The target is a cold-shock protein from Auritidibacter, possibly a single domain of it: MPTGKVKFYDAEKGFGFIRTDDGQDIHLPSSALPAEVNKVRAGTRVEFGLAESRRGPQALSVQFLEKTPSVVKNTRPHAHDMASVVDDLIRLLDHASTELRKGKYPSSHQAQRIAQVMRRVADDFDA

The starting binder is a nanobody, numbered here sequentially rather than by an antibody scheme: QVQLQESGGGLVQAGESLRLSCAASGGTSNIDIMGWFRQAPGKEREFVASITVSSGTTYAMDFVKGRFTISRDNSKNTLYLQMNSLKPEDTAVYYCAALVEVTTLGLEEYESYWGQGTQVTVSS

Predicted starting complex, target first:
Amino acid sequence: MPTGKVKFYDAEKGFGFIRTDDGQDIHLPSSALPAEVNKVRAGTRVEFGLAESRRGPQALSVQFLEKTPSVVKNTRPHAHDMASVVDDLIRLLDHASTELRKGKYPSSHQAQRIAQVMRRVADDFDA
Amino acid sequence: QVQLQESGGGLVQAGESLRLSCAASGGTSNIDIMGWFRQAPGKEREFVASITVSSGTTYAMDFVKGRFTISRDNSKNTLYLQMNSLKPEDTAVYYCAALVEVTTLGLEEYESYWGQGTQVTVSS
Repeated sequence: MPTGKVKFYDAEKGFGFIRTDDGQDIHLPSSALPAEVNKVRAGTRVEFGLAESRRGPQALSVQFLEKTPSVVKNTRPHAHDMASVVDDLIRLLDHASTELRKGKYPSSHQAQRIAQVMRRVADDFDA
Repeated sequence: QVQLQESGGGLVQAGESLRLSCAASGGTSNIDIMGWFRQAPGKEREFVASITVSSGTTYAMDFVKGRFTISRDNSKNTLYLQMNSLKPEDTAVYYCAALVEVTTLGLEEYESYWGQGTQVTVSS
């Protein structure tokens, strides 16, 4: 079955795109996702079917690929690389704090990105 | 920051052709994919065709295969949809869409932008 990464998915609009491993961008309809899935983050690796239909080939029966946990795969990044990621997170949080003091929340998109980076950093520290 | 404006819709007879245009303006340098969607009355919006800007590779649904051709003029930041052999079932509002890459913290992310739509009506 072909594999790729979700490039974009908007649950409210019911559409997205997958970048296949061979470099093609294909349409991801909401009907290709399990009914309980309301969010798919950009960069999520997937395995999917392509079905021929009267509407043409499109992603079908998407399954999410998780990295198999292992001691090797859970190894901490090199400290220098980790510091760079932490520095970037500090800049994002500093900007968010400034806007919050003005009474403005980050956009939904910015908030999700901050949360994603925080979770990754937390995982790396816990490794 | 990307603004999209469609044009070229109208009323035509079955078998005739139309060419839709979508002019992109604003922060257009990071447009990754452009495409066309359509929505007929009482139906859900459906994907028609897309083009990946960097490669020029196109992807189109089979119900328009051989009749519609998507293309883009990079110098004008304008997306086209050439629609030939139009059928009454092609009647819909056609929407231009762009997927724009936004890179934050070295992570790739995308935002979608949409035009207002242009009406295409095909009479028999």

The site centres on the target's β-strands, where aromatic Phe8, Phe15, Phe17 and His27 lie among charged residues such as Lys7, Asp25 and the loop residue Lys13. The nanobody meets it with all three CDR loops and part of its framework. Every structure and change in binding described here is computed, not measured.

## Position 109

With glutamine in place of Glu109, predicted affinity barely moves. This CDR3 glutamate forms a salt bridge with target Arg113, while the neutral amide finds no lasting partner. The ion pair apparently contributes little, and the starting binder remains the working design.

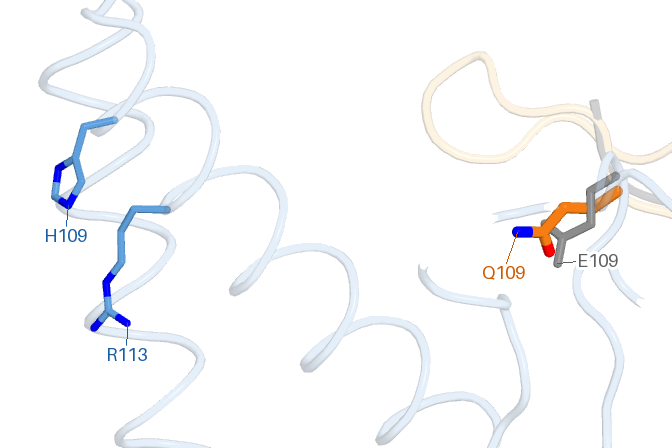
Glutamine replacing Glu109 near target His109 and Arg113, with the old side chain gray, the new one orange and target residues blue. Dashes in these pictures mark polar contacts in a single prediction; the text goes by what most predictions agree on, which may be fewer bonds.

## Positions 107, 110 and 112

Carrying tyrosine in place of Leu107, phenylalanine in place of Tyr110 and threonine in place of Ser112, the binder is predicted to bind far worse. No reliable pose emerges. In the working design, these CDR3 residues respectively graze target Val117 and Arg120, lie against Lys7 and Phe8, and touch Phe8. The substitutions look conservative, but their effects cannot be separated.

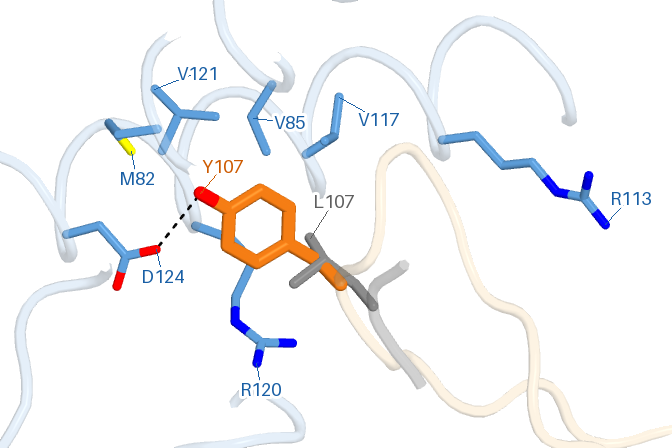
Tyrosine replacing Leu107, with target Arg113, Val117 and Arg120.

## Positions 59 and 110

Histidine in place of Tyr59 and tryptophan in place of Tyr110 give a comparable predicted binder, which is not kept. In CDR2, histidine preserves the packing on target Ile26 and Pro57, adds His27, and moves the hydrogen bond from the backbone of Pro57 to that of His27. Tryptophan still covers target Lys7 and Phe8 and reaches Ala42, while binder Leu99 loses Lys7. Both positions evidently accept another ring.

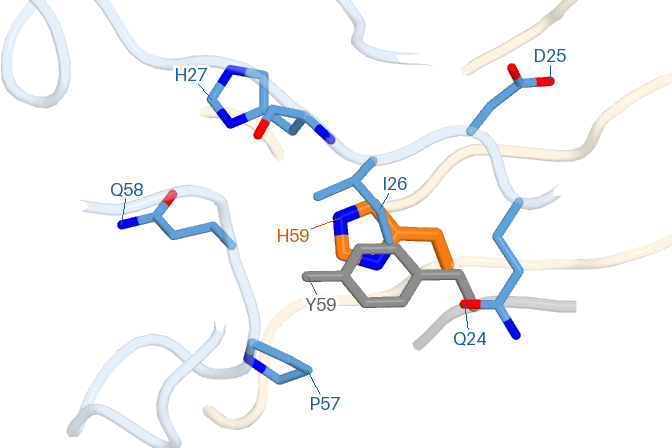
Histidine replacing Tyr59, with target Ile26, His27 and Pro57.

## Position 112

The complex bearing arginine in place of Ser112 is likely far looser, and it cannot be modelled with confidence. Serine sits against target Phe8, close to Lys13 and Phe15. A long, positive side chain probably finds too little room there and may be repelled by the lysine.

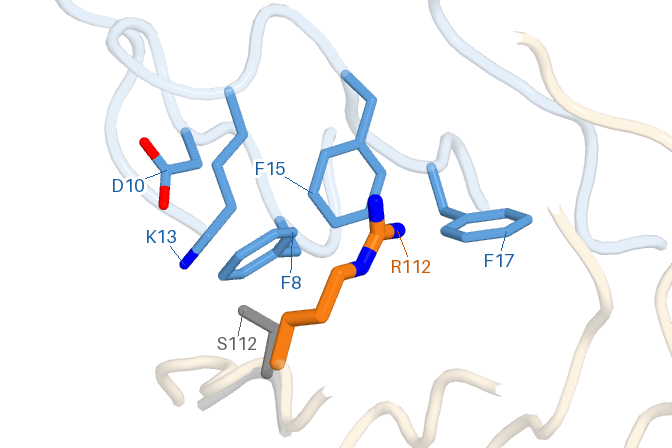
Arginine replacing Ser112, laid onto the earlier pose beside target Phe8, Lys13 and Phe15.

## Positions 33, 109 and 110

With aspartate in place of Ile33, glutamine in place of Glu109 and asparagine in place of Tyr110, the candidate falls far short in prediction. Its placement is uncertain. The glutamine is harmless alone, so suspicion falls on the others. Aspartate would put a negative charge where CDR1 packs on target Phe17 and Asp25, and asparagine would offer Phe8 little nonpolar surface.

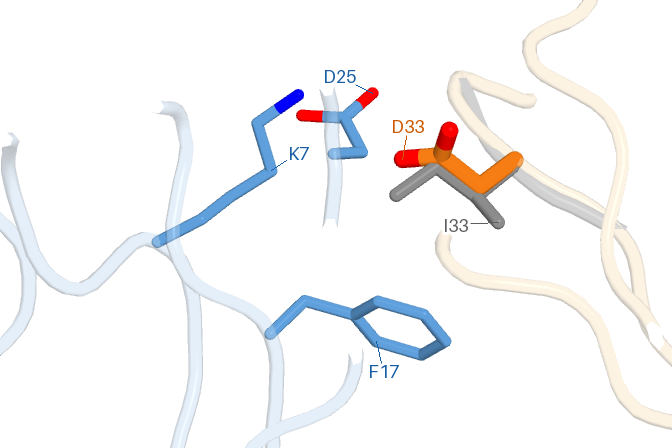
Aspartate replacing Ile33, laid onto the earlier pose beside target Lys7, Phe17 and Asp25.

## Positions 59 and 112

With aspartate in place of Tyr59 and proline in place of Ser112, predicted affinity rises. Aspartate gives up the tyrosine's contacts and hydrogen-bonds to the backbone of target His27. Proline, compact and nonpolar, extends the contact from target Phe8 to Lys13 and Phe15. Binder Trp114 gains a hydrogen bond to the Lys13 backbone and packs on Gly14, and binder Tyr110 reaches Ala42. Either substitution could be responsible, and both enter the working design.

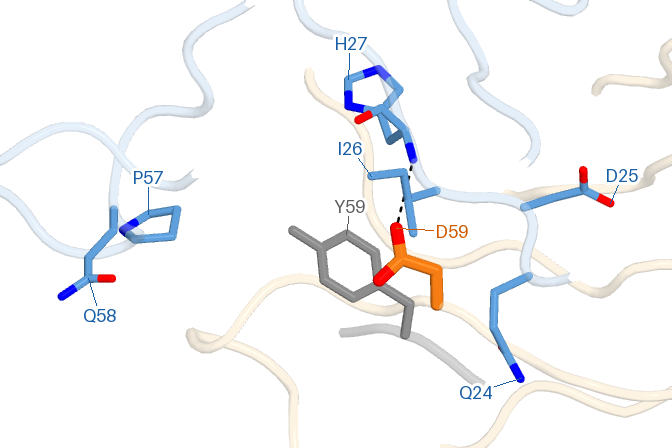
Aspartate replacing Tyr59, with target Ile26, His27 and Pro57.

## Positions 33, 97 and 112

Carrying arginine in place of Ile33, methionine in place of Ala97 and valine in place of Pro112, the binder is expected to bind far worse. No convincing pose is found. All three original residues rest on the target's phenylalanines, Ala97 of CDR3 on Phe15, so larger or branched replacements may crowd this surface.

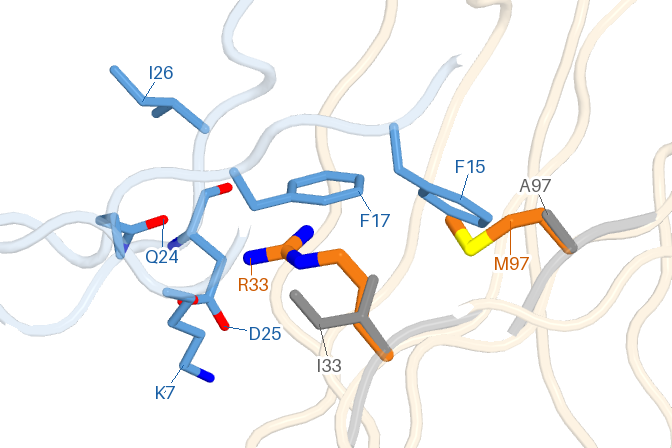
Arginine and methionine replacing Ile33 and Ala97, laid onto the earlier pose beside target Phe15, Phe17 and Asp25.

## Position 32

Asparagine in place of Asp32 gives a stronger predicted binder, the new working design. The CDR1 aspartate forms a salt bridge with target Lys7 but also lies near the like-charged Asp25. Asparagine holds Lys7 by a hydrogen bond without that repulsion, which plausibly outweighs losing the ion pair and the contact of binder Tyr110 with Ala42.

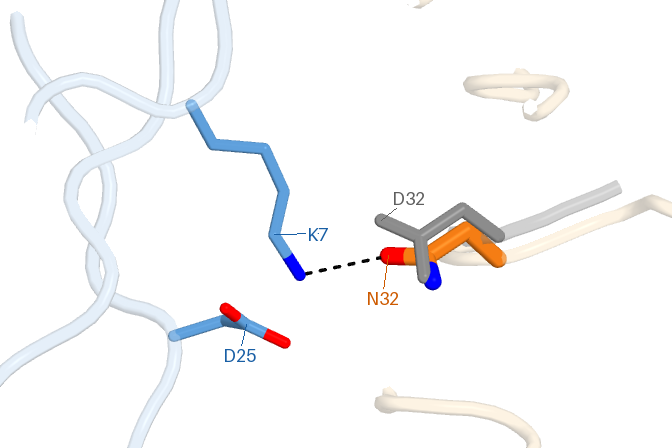
Asparagine replacing Asp32, with target Lys7 and Asp25.

## Positions 32 and 58

The complex bearing aspartate in place of Asn32 and serine in place of Thr58 is likely looser, and the working design stands. The salt bridge to target Lys7 returns, along with the unfavorable approach to Asp25. Neither residue at CDR2 position 58 holds a steady contact, so the restored charge is the likelier cause.

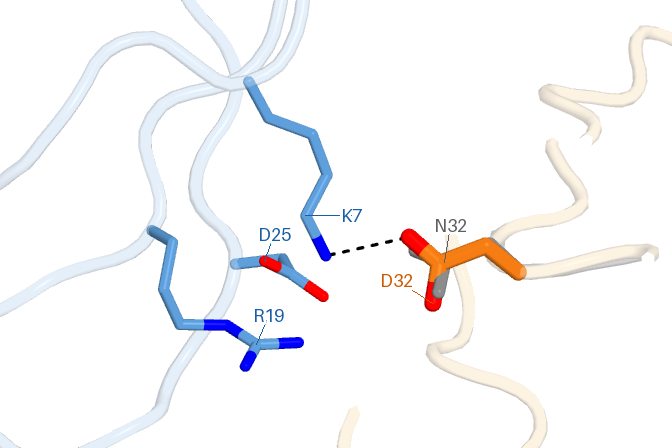
Aspartate replacing Asn32, with target Lys7, Arg19 and Asp25.

## Positions 33, 52 and 112

With tyrosine in place of Ile33, asparagine in place of Thr52 and glutamine in place of Pro112, the candidate greatly underperforms in prediction. It has no dependable pose. Each replacement is larger, and could disturb, respectively, the packing on target Phe17, the CDR2 hydrogen bond to Asp25 or the fit against Phe8 and Phe15.

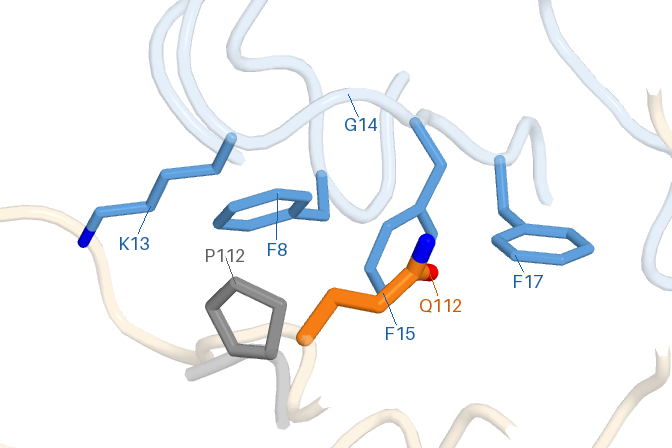
Glutamine replacing Pro112, laid onto the earlier pose beside target Phe8, Lys13 and Phe15.

## Positions 110, 111 and 112

With leucine in place of Tyr110, lysine in place of Glu111 and serine in place of Pro112, predicted affinity moves upward. The pose shifts. Leucine keeps the packing on target Lys7 and Phe8, so a ring is not required. Lysine brushes Phe8, where glutamate had no steady contact, and serine only skims Phe8, Asp10, Lys13 and Phe15.

Binder Leu99 trades target Lys7 for Phe17, a better match for its hydrocarbon side chain. Binder Trp114 exchanges its hydrogen bond to Lys13 for packing, and binder Arg45 approaches that like-charged lysine. The gain may come from the overall reseating, and all three substitutions are carried forward.

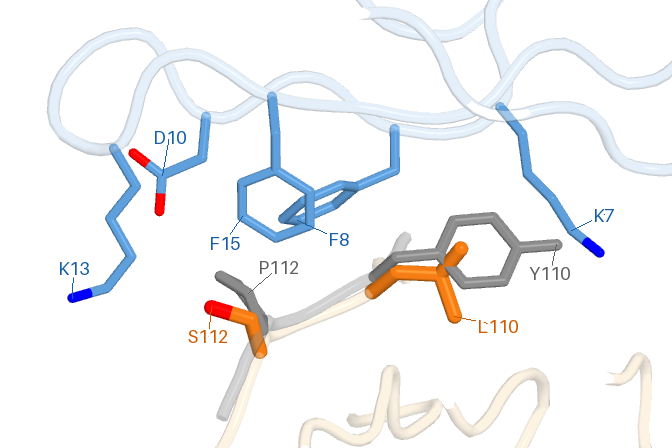
Serine and leucine replacing Pro112 and Tyr110, with target Lys7, Phe8, Lys13 and Phe15.

## Positions 32, 52 and 112

Carrying aspartate in place of Asn32, alanine in place of Thr52 and threonine in place of Ser112, the binder is predicted to bind far worse. No pose is trustworthy. The candidate restores a negative charge near target Asp25, removes the hydroxyl that bonds to it, and adds a branch beside Phe8. Any of these may contribute.

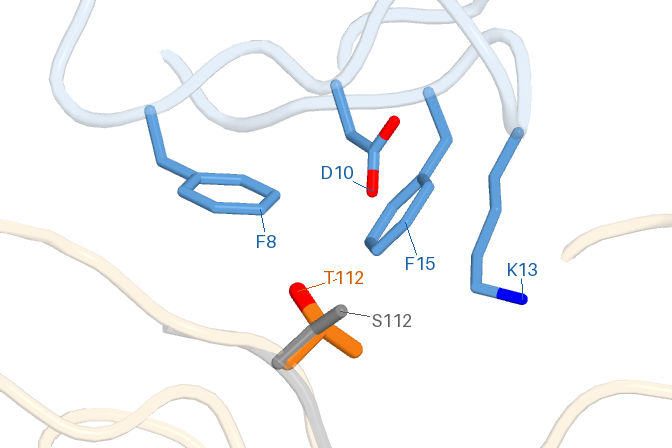
Threonine replacing Ser112, laid onto the earlier pose beside target Phe8, Asp10, Lys13 and Phe15.

## Positions 59 and 99

Isoleucine in place of Asp59 and tyrosine in place of Leu99 give a far weaker predicted binder, with no settled pose. Isoleucine's side chain cannot hydrogen-bond to the backbone of target His27. Tyrosine may be too bulky for the spot where the CDR3 leucine meets target Phe8, Phe15 and Phe17.

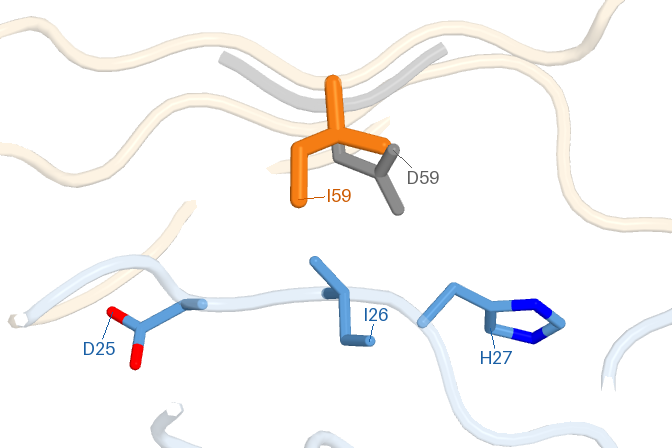
Isoleucine replacing Asp59, laid onto the earlier pose beside target Asp25, Ile26 and His27.

## Positions 99 and 112

The complex bearing glycine in place of Leu99 and isoleucine in place of Ser112 is likely far looser. Its geometry is again uncertain. Glycine removes the side chain that spans the target's phenylalanines, while isoleucine adds branched bulk where only serine and proline have fared well.

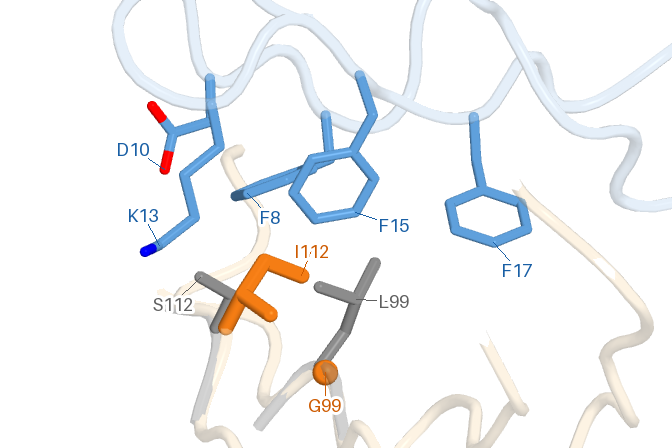
Isoleucine and glycine replacing Ser112 and Leu99, laid onto the earlier pose beside target Phe8, Phe15 and Phe17.

## Positions 52 and 99

With serine in place of Thr52 and isoleucine in place of Leu99, the candidate is predicted to perform like the working design. Serine keeps the hydrogen bond to target Asp25, and isoleucine covers the same phenylalanines, so the essential chemistry seems preserved. New contacts, including a hydrogen bond from binder Arg45 to the target's Lys13 backbone, bring no clear benefit, and neither substitution is kept.

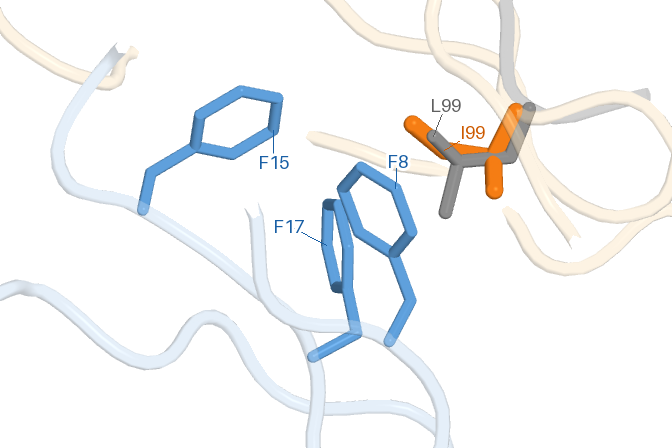
Isoleucine replacing Leu99, with target Phe8, Phe15 and Phe17.

## Positions 59 and 99

With proline in place of Asp59 and isoleucine in place of Leu99, predicted affinity falls. Isoleucine again retains its aromatic partners, but proline loses both the packing on target Ile26 and the hydrogen bond to the His27 backbone. The pose shifts, and a new salt bridge between binder Glu46 and target Arg55 does not compensate. Since isoleucine was tolerated alongside Ser52, proline is the more probable cause.

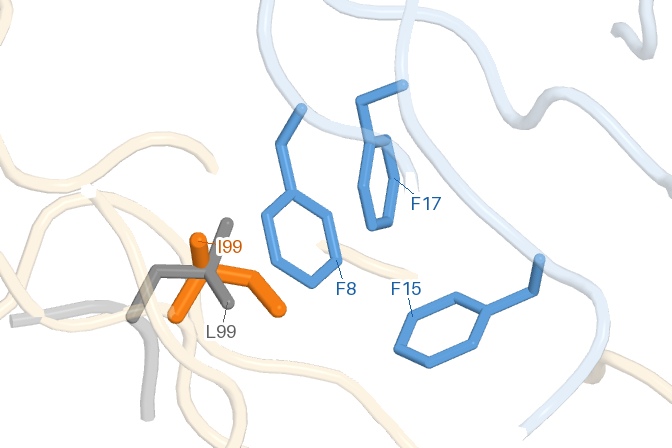
Isoleucine replacing Leu99, shown against target Phe8, Phe15 and Phe17.

## Position 102

Carrying isoleucine in place of Val102, the binder is expected to bind like the working design, which is retained. Neither side chain at this CDR3 position makes steady contact with the target, so the extra carbon probably has nothing to act on.

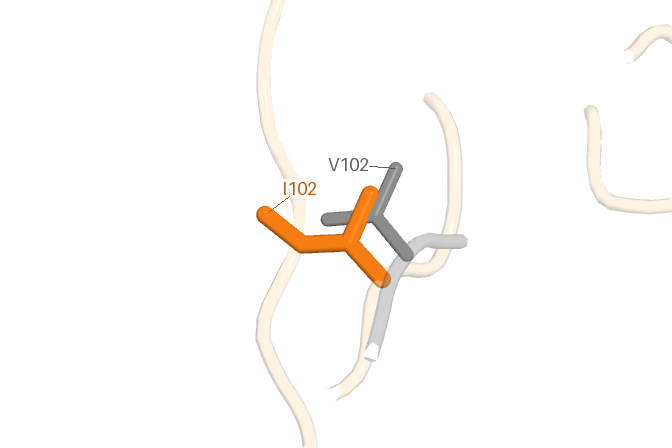
Isoleucine replacing Val102, with no target residue near enough to be drawn.

## What the target asks of a binder

The best design overall carries Asn32, Asp59, Leu110 and Lys111, with position 112 back at serine: QVQLQESGGGLVQAGESLRLSCAASGGTSNINIMGWFRQAPGKEREFVASITVSSGTTDAMDFVKGRFTISRDNSKNTLYLQMNSLKPEDTAVYYCAALVEVTTLGLEELKSYWGQGTQVTVSS

It is predicted to bind far better than the starting nanobody, although its modelled interface is only moderately certain.

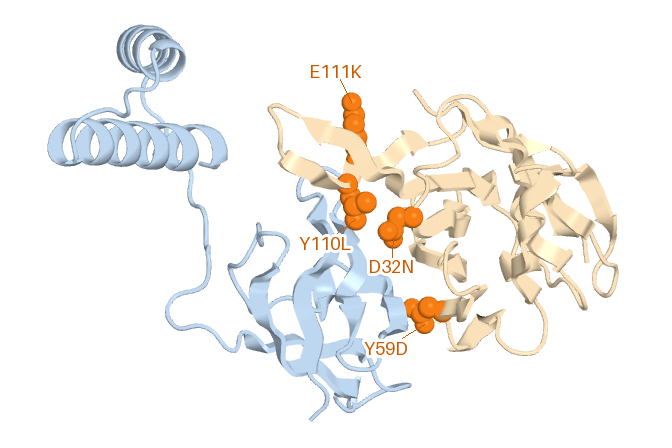
The whole final complex, with the target pale blue, the binder pale orange and side chains that differ from the start as orange spheres.

The predictions favor nonpolar cover for the target's aromatic face. Leucine or isoleucine at binder position 99 spans Phe8, Phe15 and Phe17, with Ile33 on Phe17 and Leu110 on Lys7 and Phe8. The binder's framework residues Phe37, Phe47 and Trp114, never varied here, complete the cover.

Around this core, the predictions favor a neutral amide at binder position 32 for target Lys7, a small hydroxyl at 52 for Asp25, and a polar side chain at 59, such as aspartate, that can bond to the His27 backbone. Position 112 does best with serine or proline.

The features to avoid are a negative charge at binder position 32, long or branched side chains at 112, charge or bulk at 33, nonpolar replacements at 59, and large changes of size at 99. Most of these warnings rest on combined substitutions, and only those against Asp32 and Arg112 are supported by single changes.